Design review of a minibinder against a DUF7344 domain-containing protein

A histidine, able both to form hydrogen bonds and to offer a flat ring for packing, stood out in the largely helical binding site on this DUF7344 domain-containing protein. Every structure here was predicted, and every binding outcome was inferred from those models without measurement.

Target sequence: MSEKHPGSGDESERERIDRLYDVLSHERRRFVLRSLLDHRTLALADLAELVAERNHDVDFPDVPEEAVLRIYATLHHNHLPKLAEAGLVTYDEEGELVSLSAADQRAHVETLLSVVGPE

Starting binder sequence, 84 residues: MSEETRREIERLREEAEFLEIDLGVAEVAYRFANDAVAELQARGASEEEIDKAEMIARRILVAMFNIQQRINAIQERIRELESQ

Here is the predicted structure of the unmutated complex.
Amino acid sequence: MSEKHPGSGDESERERIDRLYDVLSHERRRFVLRSLLDHRTLALADLAELVAERNHDVDFPDVPEEAVLRIYATLHHNHLPKLAEAGLVTYDEEGELVSLSAADQRAHVETLLSVVGPE
Amino acid sequence: MSEETRREIERLREEAEFLEIDLGVAEVAYRFANDAVAELQARGASEEEIDKAEMIARRILVAMFNIQQRINAIQERIRELESQ
């Protein structure tokens, strides 16, 4: 109620839609969301390993350590902040935990994944 | 109208607002999927590639229909609650 934030909440519905599409158009971000639908909460390190395994089409621990570290960095500095800003995940940067815990948040993500990259 | 009913209507309105956003994202995705089909056709891509791209566009269209049906059901439920 009442929390009108003119300077913070004036994004048009069209701009929000376009931004959501752009965030979801990145395959790595979609994989992150699918992983969280399966796991609800993941440590950033575990998520980076999952992404690396997919990219290299091999199981951990056969994934190169330097590849995992690069993915970790891009998740931490780029993808997770963007997903969190879009309201698609909760990212605890200090605890390095990413989650998709609320049921209506999960339903929203499931719907969006069905329309942006149905695979 | 009871307070419980009013709160339920508000929750339903919020859900419908989220679904309207989802539908908007789907419309953007559908436009790009159709553009992808057209691009594949223009460059003479294989029939298999074009069929796969067309299937993706069709799945998005089906999803859009389902989202709209969900919105319609919510609006109908709100009307029912308002008549109490």

That histidine, target His108, was hydrogen-bonded to Asp22 on the binder's first helix. Nearby, binder Val25 lay against target Ile17, Leu20, Tyr21 and Leu112, while the second helix reached target Thr111, Val115 and Pro118. Each mutant was made by editing the template, meaning the best binder so far, and edits were on the first helix unless noted.

1. For the mutant with Ile21 to Asn, Val28 to Glu and Arg59 to Tyr, predicted affinity declined sharply. It could not be placed reliably on the target. Binder Ile21 had rested against target Glu13, Arg16 and Ile17, and binder Val28 against target Tyr21, while Arg59, on the second helix, had no steady partner. Lost nonpolar packing was a possible cause.

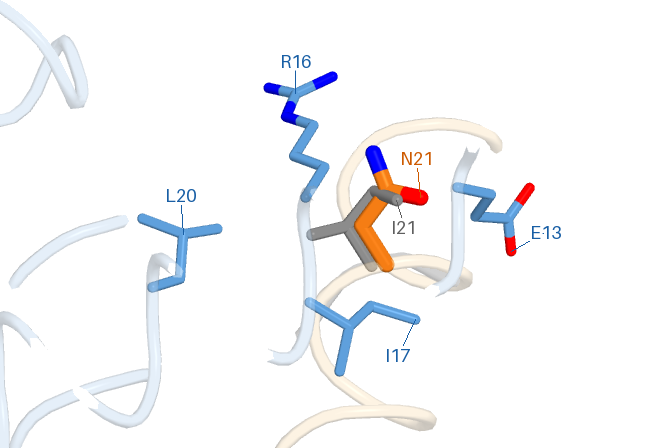
Ile21 to Asn, overlaid on the template's pose, with the old side chain gray, the new one orange, and target Glu13, Arg16, Ile17 and Leu20 blue. Dashes in these pictures mark polar contacts in a single prediction; the description keeps to bonds found in a majority of the models.

2. The mutant with Gly24 to Met, Phe32 to Leu and Ala63 to Lys was expected to bind far more weakly than the template. No dependable pose emerged. Binder Gly24 had grazed target Ile17, and second-helix Ala63 had grazed target Ser114 and Val115, so longer side chains may have lacked room. Leucine also removed an aromatic partner of target Tyr21.

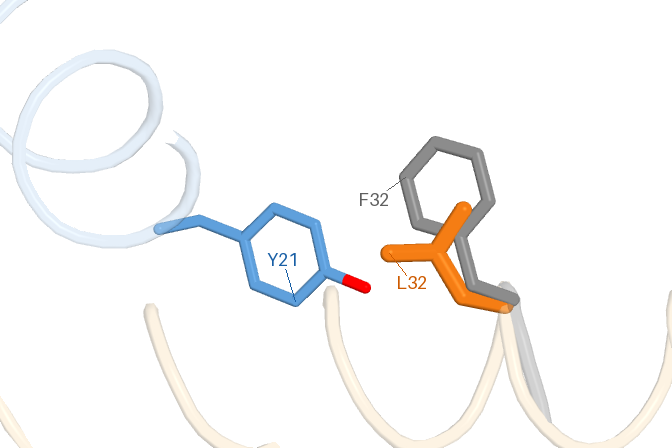
Phe32 to Leu beside target Tyr21, overlaid on the template's pose.

3. Predicted affinity following Phe18 to Lys, Ile21 to Val and Ala29 to Gly turned out much lower. The binder's placement became uncertain. The edits put a charge near target His108 and trimmed side chains that had met target Ile17 and Tyr21, but their effects could not be separated.

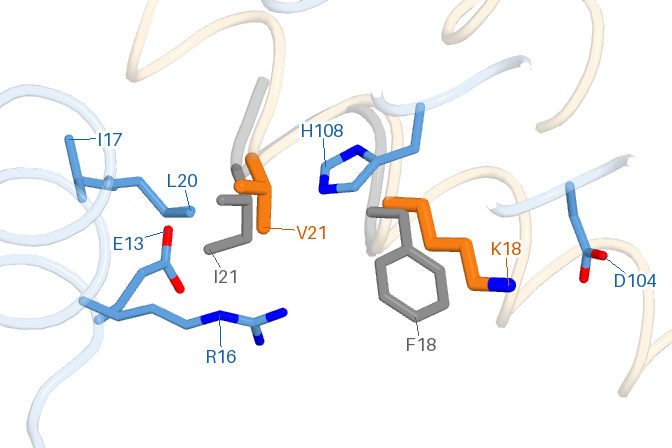
Ile21 to Val and Phe18 to Lys near target Arg16, Ile17 and His108, overlaid on the template's pose.

4. Introducing Ile21 to Met, Val28 to Thr and Phe32 to Leu gave much looser modelled binding. Methionine still met target Arg16 and Ile17, though not Glu13, and the other new side chains stayed against target Tyr21. That ring may have preferred its earlier nonpolar and aromatic neighbours, but the contacts hardly explained so large a drop.

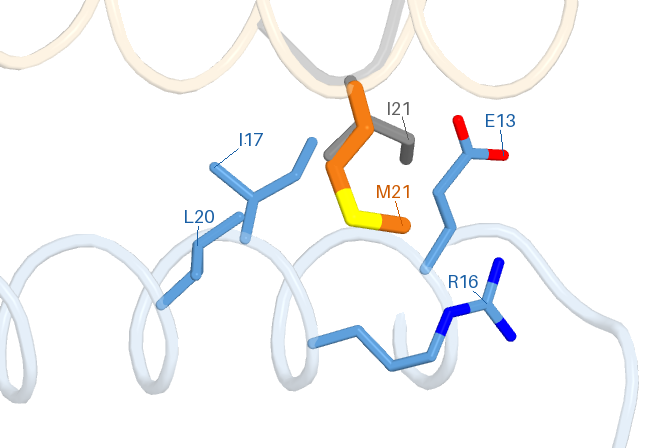
Ile21 to Met with target Glu13, Arg16, Ile17 and Leu20.

5. For the mutant with Arg11 to Tyr and Phe18 to Tyr, predicted affinity improved, and it became the template. Where binder Phe18 had only brushed target His108, Tyr18 lay against both His108 and Gln105 and hydrogen-bonded to the latter. A ring tipped with a hydroxyl seemed to suit this polar patch. Binder position 11 had no lasting contact either way, making it the less likely contributor.

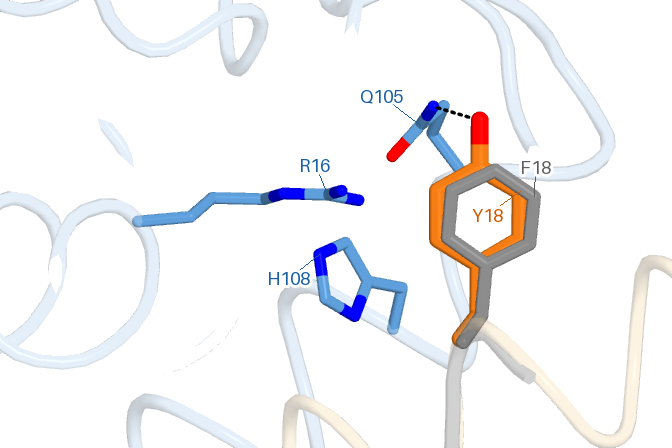
Phe18 to Tyr with target Arg16, Gln105 and His108.

6. With Ile21 to Phe and Arg59 to Ile, the binder was expected to hold the target far more weakly. Its pose was unresolved, leaving the cause unclear. Binder Arg59 had only skimmed target Pro118, although both mutants that replaced it, each also edited at position 21, lost a reliable pose.

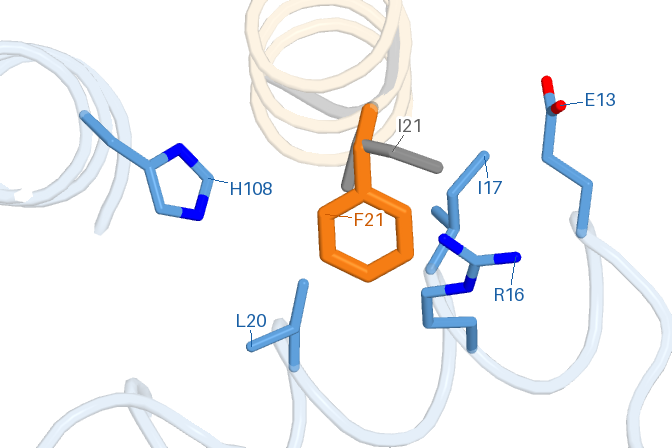
Ile21 to Phe near target Arg16, Ile17 and His108, overlaid on the template's pose.

7. Computed affinity after Arg13 to Lys and Gly24 to Tyr came out much lower. No trustworthy complex formed. The lysine edit was conservative and away from any steady contact, so suspicion fell on binder position 24: as with methionine earlier, added bulk probably crowded target Ile17.

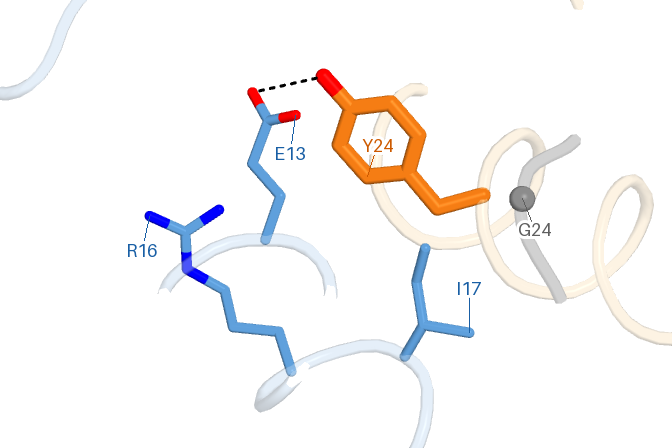
Gly24 to Tyr with target Glu13, Arg16 and Ile17.

8. Bringing in Glu17 to Asp, Tyr18 to Asn and Glu20 to Lys loosened predicted binding. The short asparagine lost the tyrosine's hold on target Gln105 and scarcely reached His108. Binder positions 17 and 20 had no stable partners before or after, which pointed to the missing tyrosine.

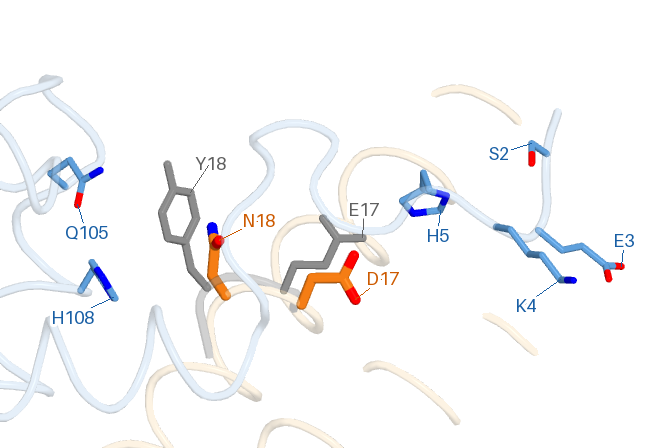
Tyr18 to Asn and Glu17 to Asp with target Gln105, His108 and Ser2 through His5.

9. For the mutant with Leu19 to Ser, Ile21 to Thr and Phe32 to His, predicted affinity rose, and all three edits entered the template. Binder Thr21 traded isoleucine's packing for a hydrogen bond to target Arg16 and contact with His108. Binder His32 kept a ring against target Tyr21, and position 19 remained unengaged. The new hydrogen bond was a plausible contributor, though never isolated.

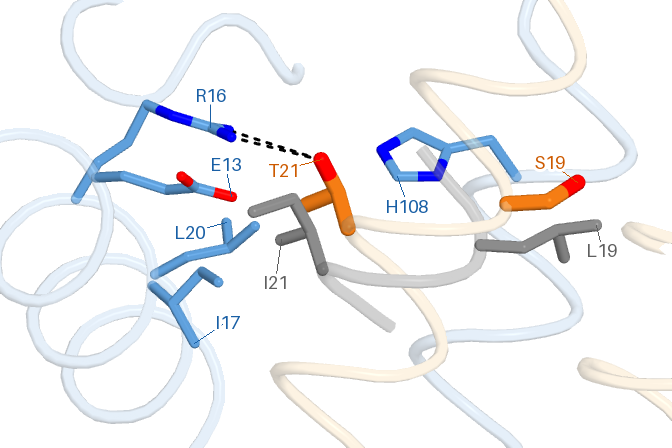
Ile21 to Thr and Leu19 to Ser with target Arg16, Ile17 and His108.

10. The mutant with Asp22 to Leu, His32 to Lys and Ile67 to Glu was expected to bind much more weakly than the template. Leucine touched target His108 but could not hydrogen-bond to it, and binder Thr21 lost that histidine too. Lysine stayed against target Tyr21, while the second-helix glutamate largely gave up isoleucine's contact with target Thr111. Both polar and nonpolar pairings appeared to suffer.

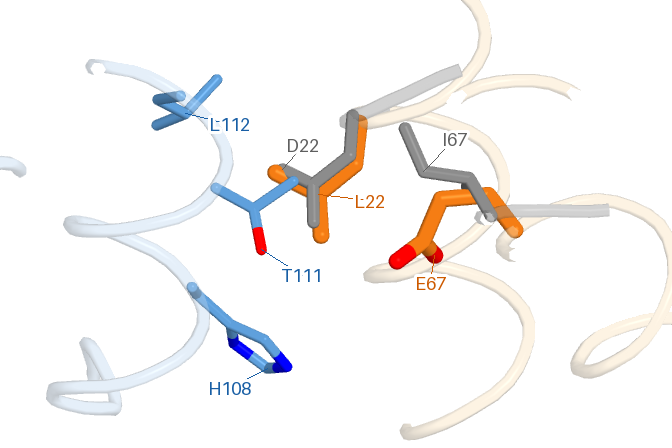
Asp22 to Leu and Ile67 to Glu with target His108, Thr111 and Leu112.

11. Modelled affinity following Tyr18 to Glu, Asp22 to Glu and His32 to Arg turned out lower. Binder Glu22 preserved the hydrogen bond to target His108, and arginine still met target Tyr21. However, binder position 18 lost target Gln105, and binder Thr21 lost target His108. Keeping an acid at position 22 apparently could not offset the other changes.

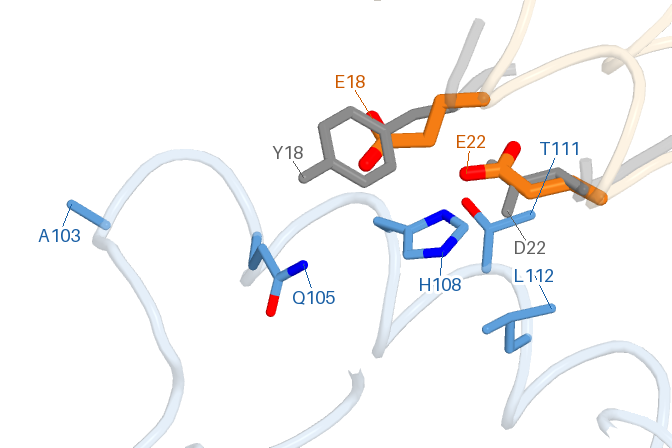
Asp22 to Glu and Tyr18 to Glu with target Gln105, His108, Thr111 and Leu112.

12. Introducing Glu14 to Arg and Glu15 to Gln gave tighter predicted binding, and both were carried forward. Neither glutamate had held a steady contact, and their charges may have repelled target Asp104. Binder Arg14 now formed a salt bridge with that aspartate, Gln15 hydrogen-bonded to its backbone, and Tyr18 added packing and a hydrogen bond to it. Binder Thr21 also gained contact with target Ile17.

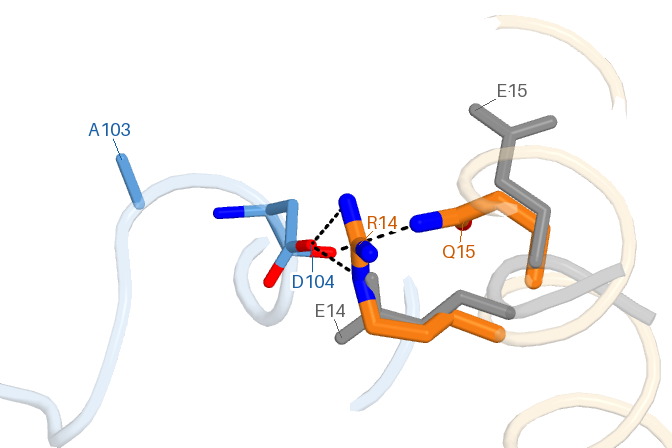
Glu14 to Arg and Glu15 to Gln with target Ala103 and Asp104.

13. For the mutant with Gln15 to Met and Ala26 to Val, computed affinity fell steeply. Methionine lay against target Asp104 without the backbone hydrogen bond, and binder Thr21 slipped off target Ile17. Valine met target Val115 as alanine had. The lost bond or crowding by the branched valine could have been responsible.

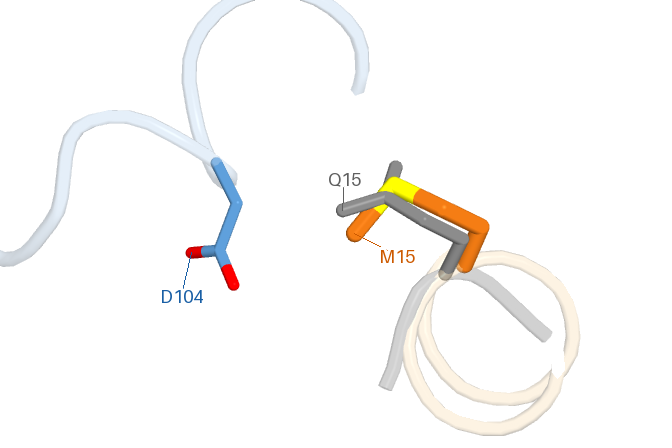
Gln15 to Met beside target Asp104.

14. With Tyr18 to Lys, Asp22 to Tyr and His32 to Met, binding was expected to be far weaker than the template's. Binder Tyr22 reached target Leu20, His108 and Leu112, but the hydrogen bond to His108 vanished, as did the salt bridge and hydrogen bonds to target Asp104. Methionine hardly reached target Tyr21. New packing seemed a poor substitute for the polar network.

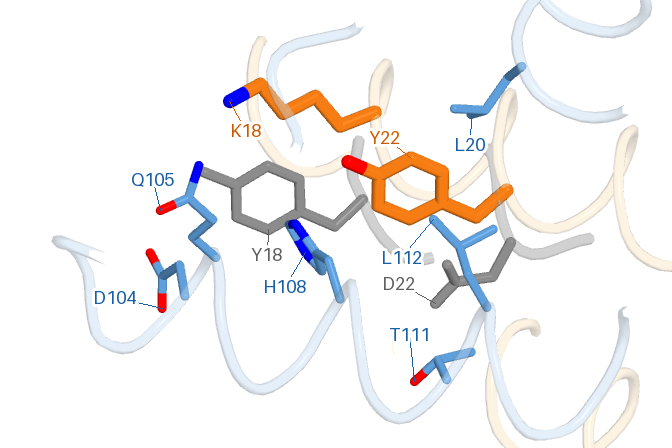
Asp22 to Tyr and Tyr18 to Lys with target Leu20, Asp104, His108 and Leu112.

15. Predicted affinity following Ala29 to Gly and Ile60 to Met was essentially unchanged, so the template stayed. Glycine loosened contact with target Tyr21, while on the binder's second helix methionine settled against target Val115 and binder Arg70 gained a hydrogen bond to target Thr111. Gains and losses may have cancelled.

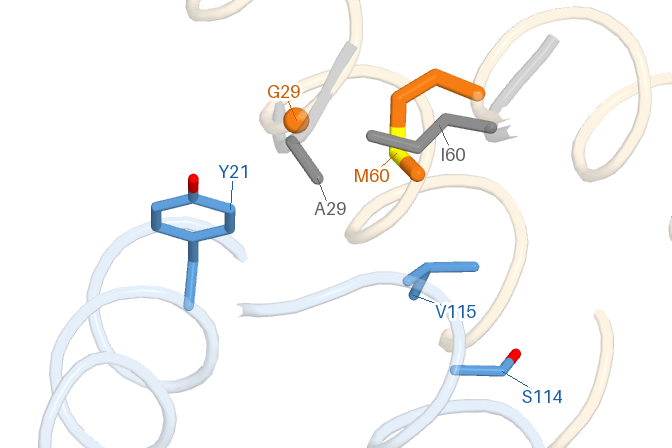
Ala29 to Gly and Ile60 to Met with target Tyr21, Ser114 and Val115.

16. Introducing Arg13 to Leu and Arg70 to Tyr left modelled binding about steady, and neither edit was kept. Binder position 13 remained unengaged, and position 70 lost only a glancing contact with target Ala107. Neither arginine appeared important to the interface.

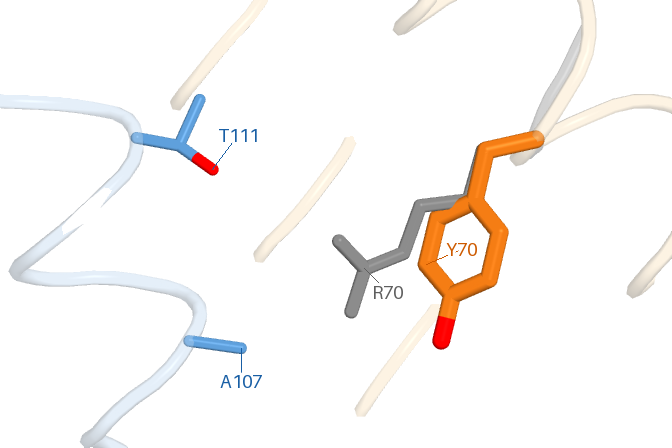
Arg70 to Tyr with target Ala107 and Thr111.

17. For the mutant with Gln15 to Glu and Asp22 to Thr, predicted affinity declined. Threonine lay against target Thr111 and Leu112 but lost the hydrogen bond to His108. Binder Glu15 bonded to that histidine instead of the backbone of target Asp104, and binder Tyr18 also lost the aspartate. The substitute bond apparently fell short of the original arrangement.

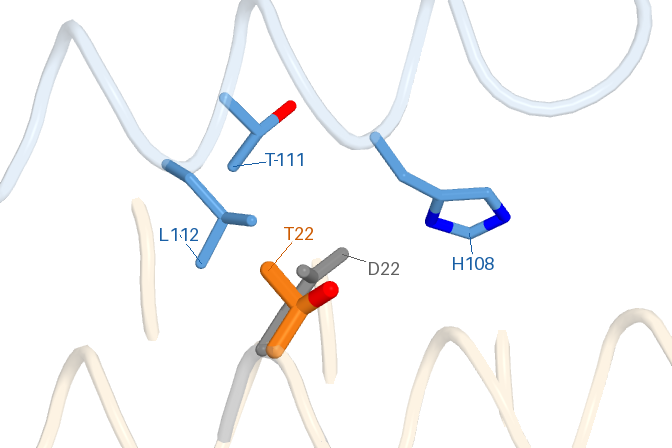
Asp22 to Thr with target His108, Thr111 and Leu112.

18. The mutant with Arg13 to Ser, Thr21 to Tyr and Arg31 to Thr was expected to bind about as tightly as the template, which was retained. The new tyrosine gave up the hydrogen bond to target Arg16 and contact with His108, but spread across target Glu13, Arg16, Ile17 and Leu20, perhaps an even trade. Neither of the other new side chains engaged the target. Bulk at binder position 21 was therefore a doubtful explanation for mutant 6.

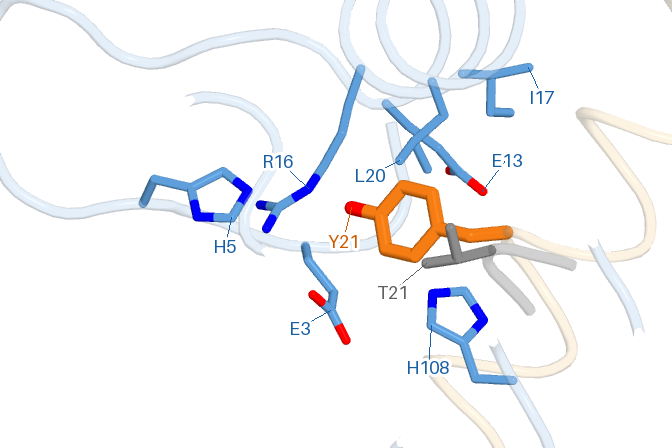
Thr21 to Tyr with target Glu13, Arg16, Ile17 and Leu20.

The best design overall was mutant 12, predicted to bind far better than the starting binder and modelled with a confident interface. It carried Arg11 to Tyr, Glu14 to Arg, Glu15 to Gln, Phe18 to Tyr, Leu19 to Ser, Ile21 to Thr and Phe32 to His.

Final binder sequence: MSEETRREIEYLRRQAEYSETDLGVAEVAYRHANDAVAELQARGASEEEIDKAEMIARRILVAMFNIQQRINAIQERIRELESQ

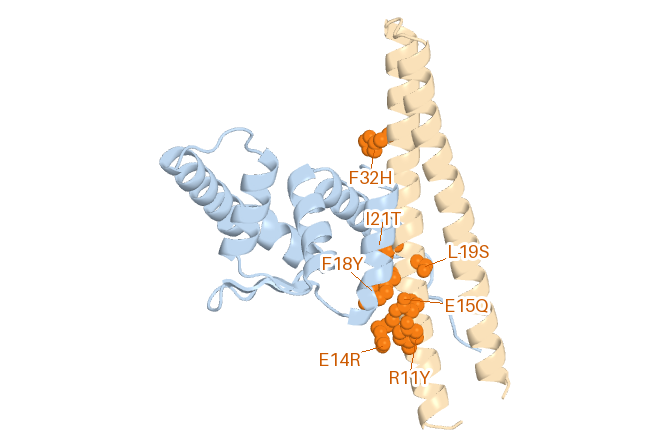
The whole final complex, with the target pale blue, the binder pale orange, and side chains that differ from the start as orange spheres.

The predictions favored a binder whose first helix was polar at one end of the interface and mostly nonpolar at the other. At the polar end, they favored a positive Arg14, a neutral hydrogen-bonding Gln15 and an aromatic Tyr18 around target Asp104, with binder Asp22 bonded to target His108. Binder position 21 accepted either threonine bonded to target Arg16 or a broadly packed tyrosine. Further along, binder Val25 covered target Ile17, Leu20 and Leu112, and a small binder Ala26 met target Val115. Binder Val28, Ala29 and a ring at position 32 surrounded target Tyr21, while a nonpolar Ile67 on the second helix supported target Thr111.

The predictions disfavored mutants that enlarged binder Gly24 or Ala26, removed the ring at position 18 or 32, replaced Asp22, made Val28 or Ile67 polar, or set acids near target Asp104. Because every mutant combined edits, each of these preferences remained an inference.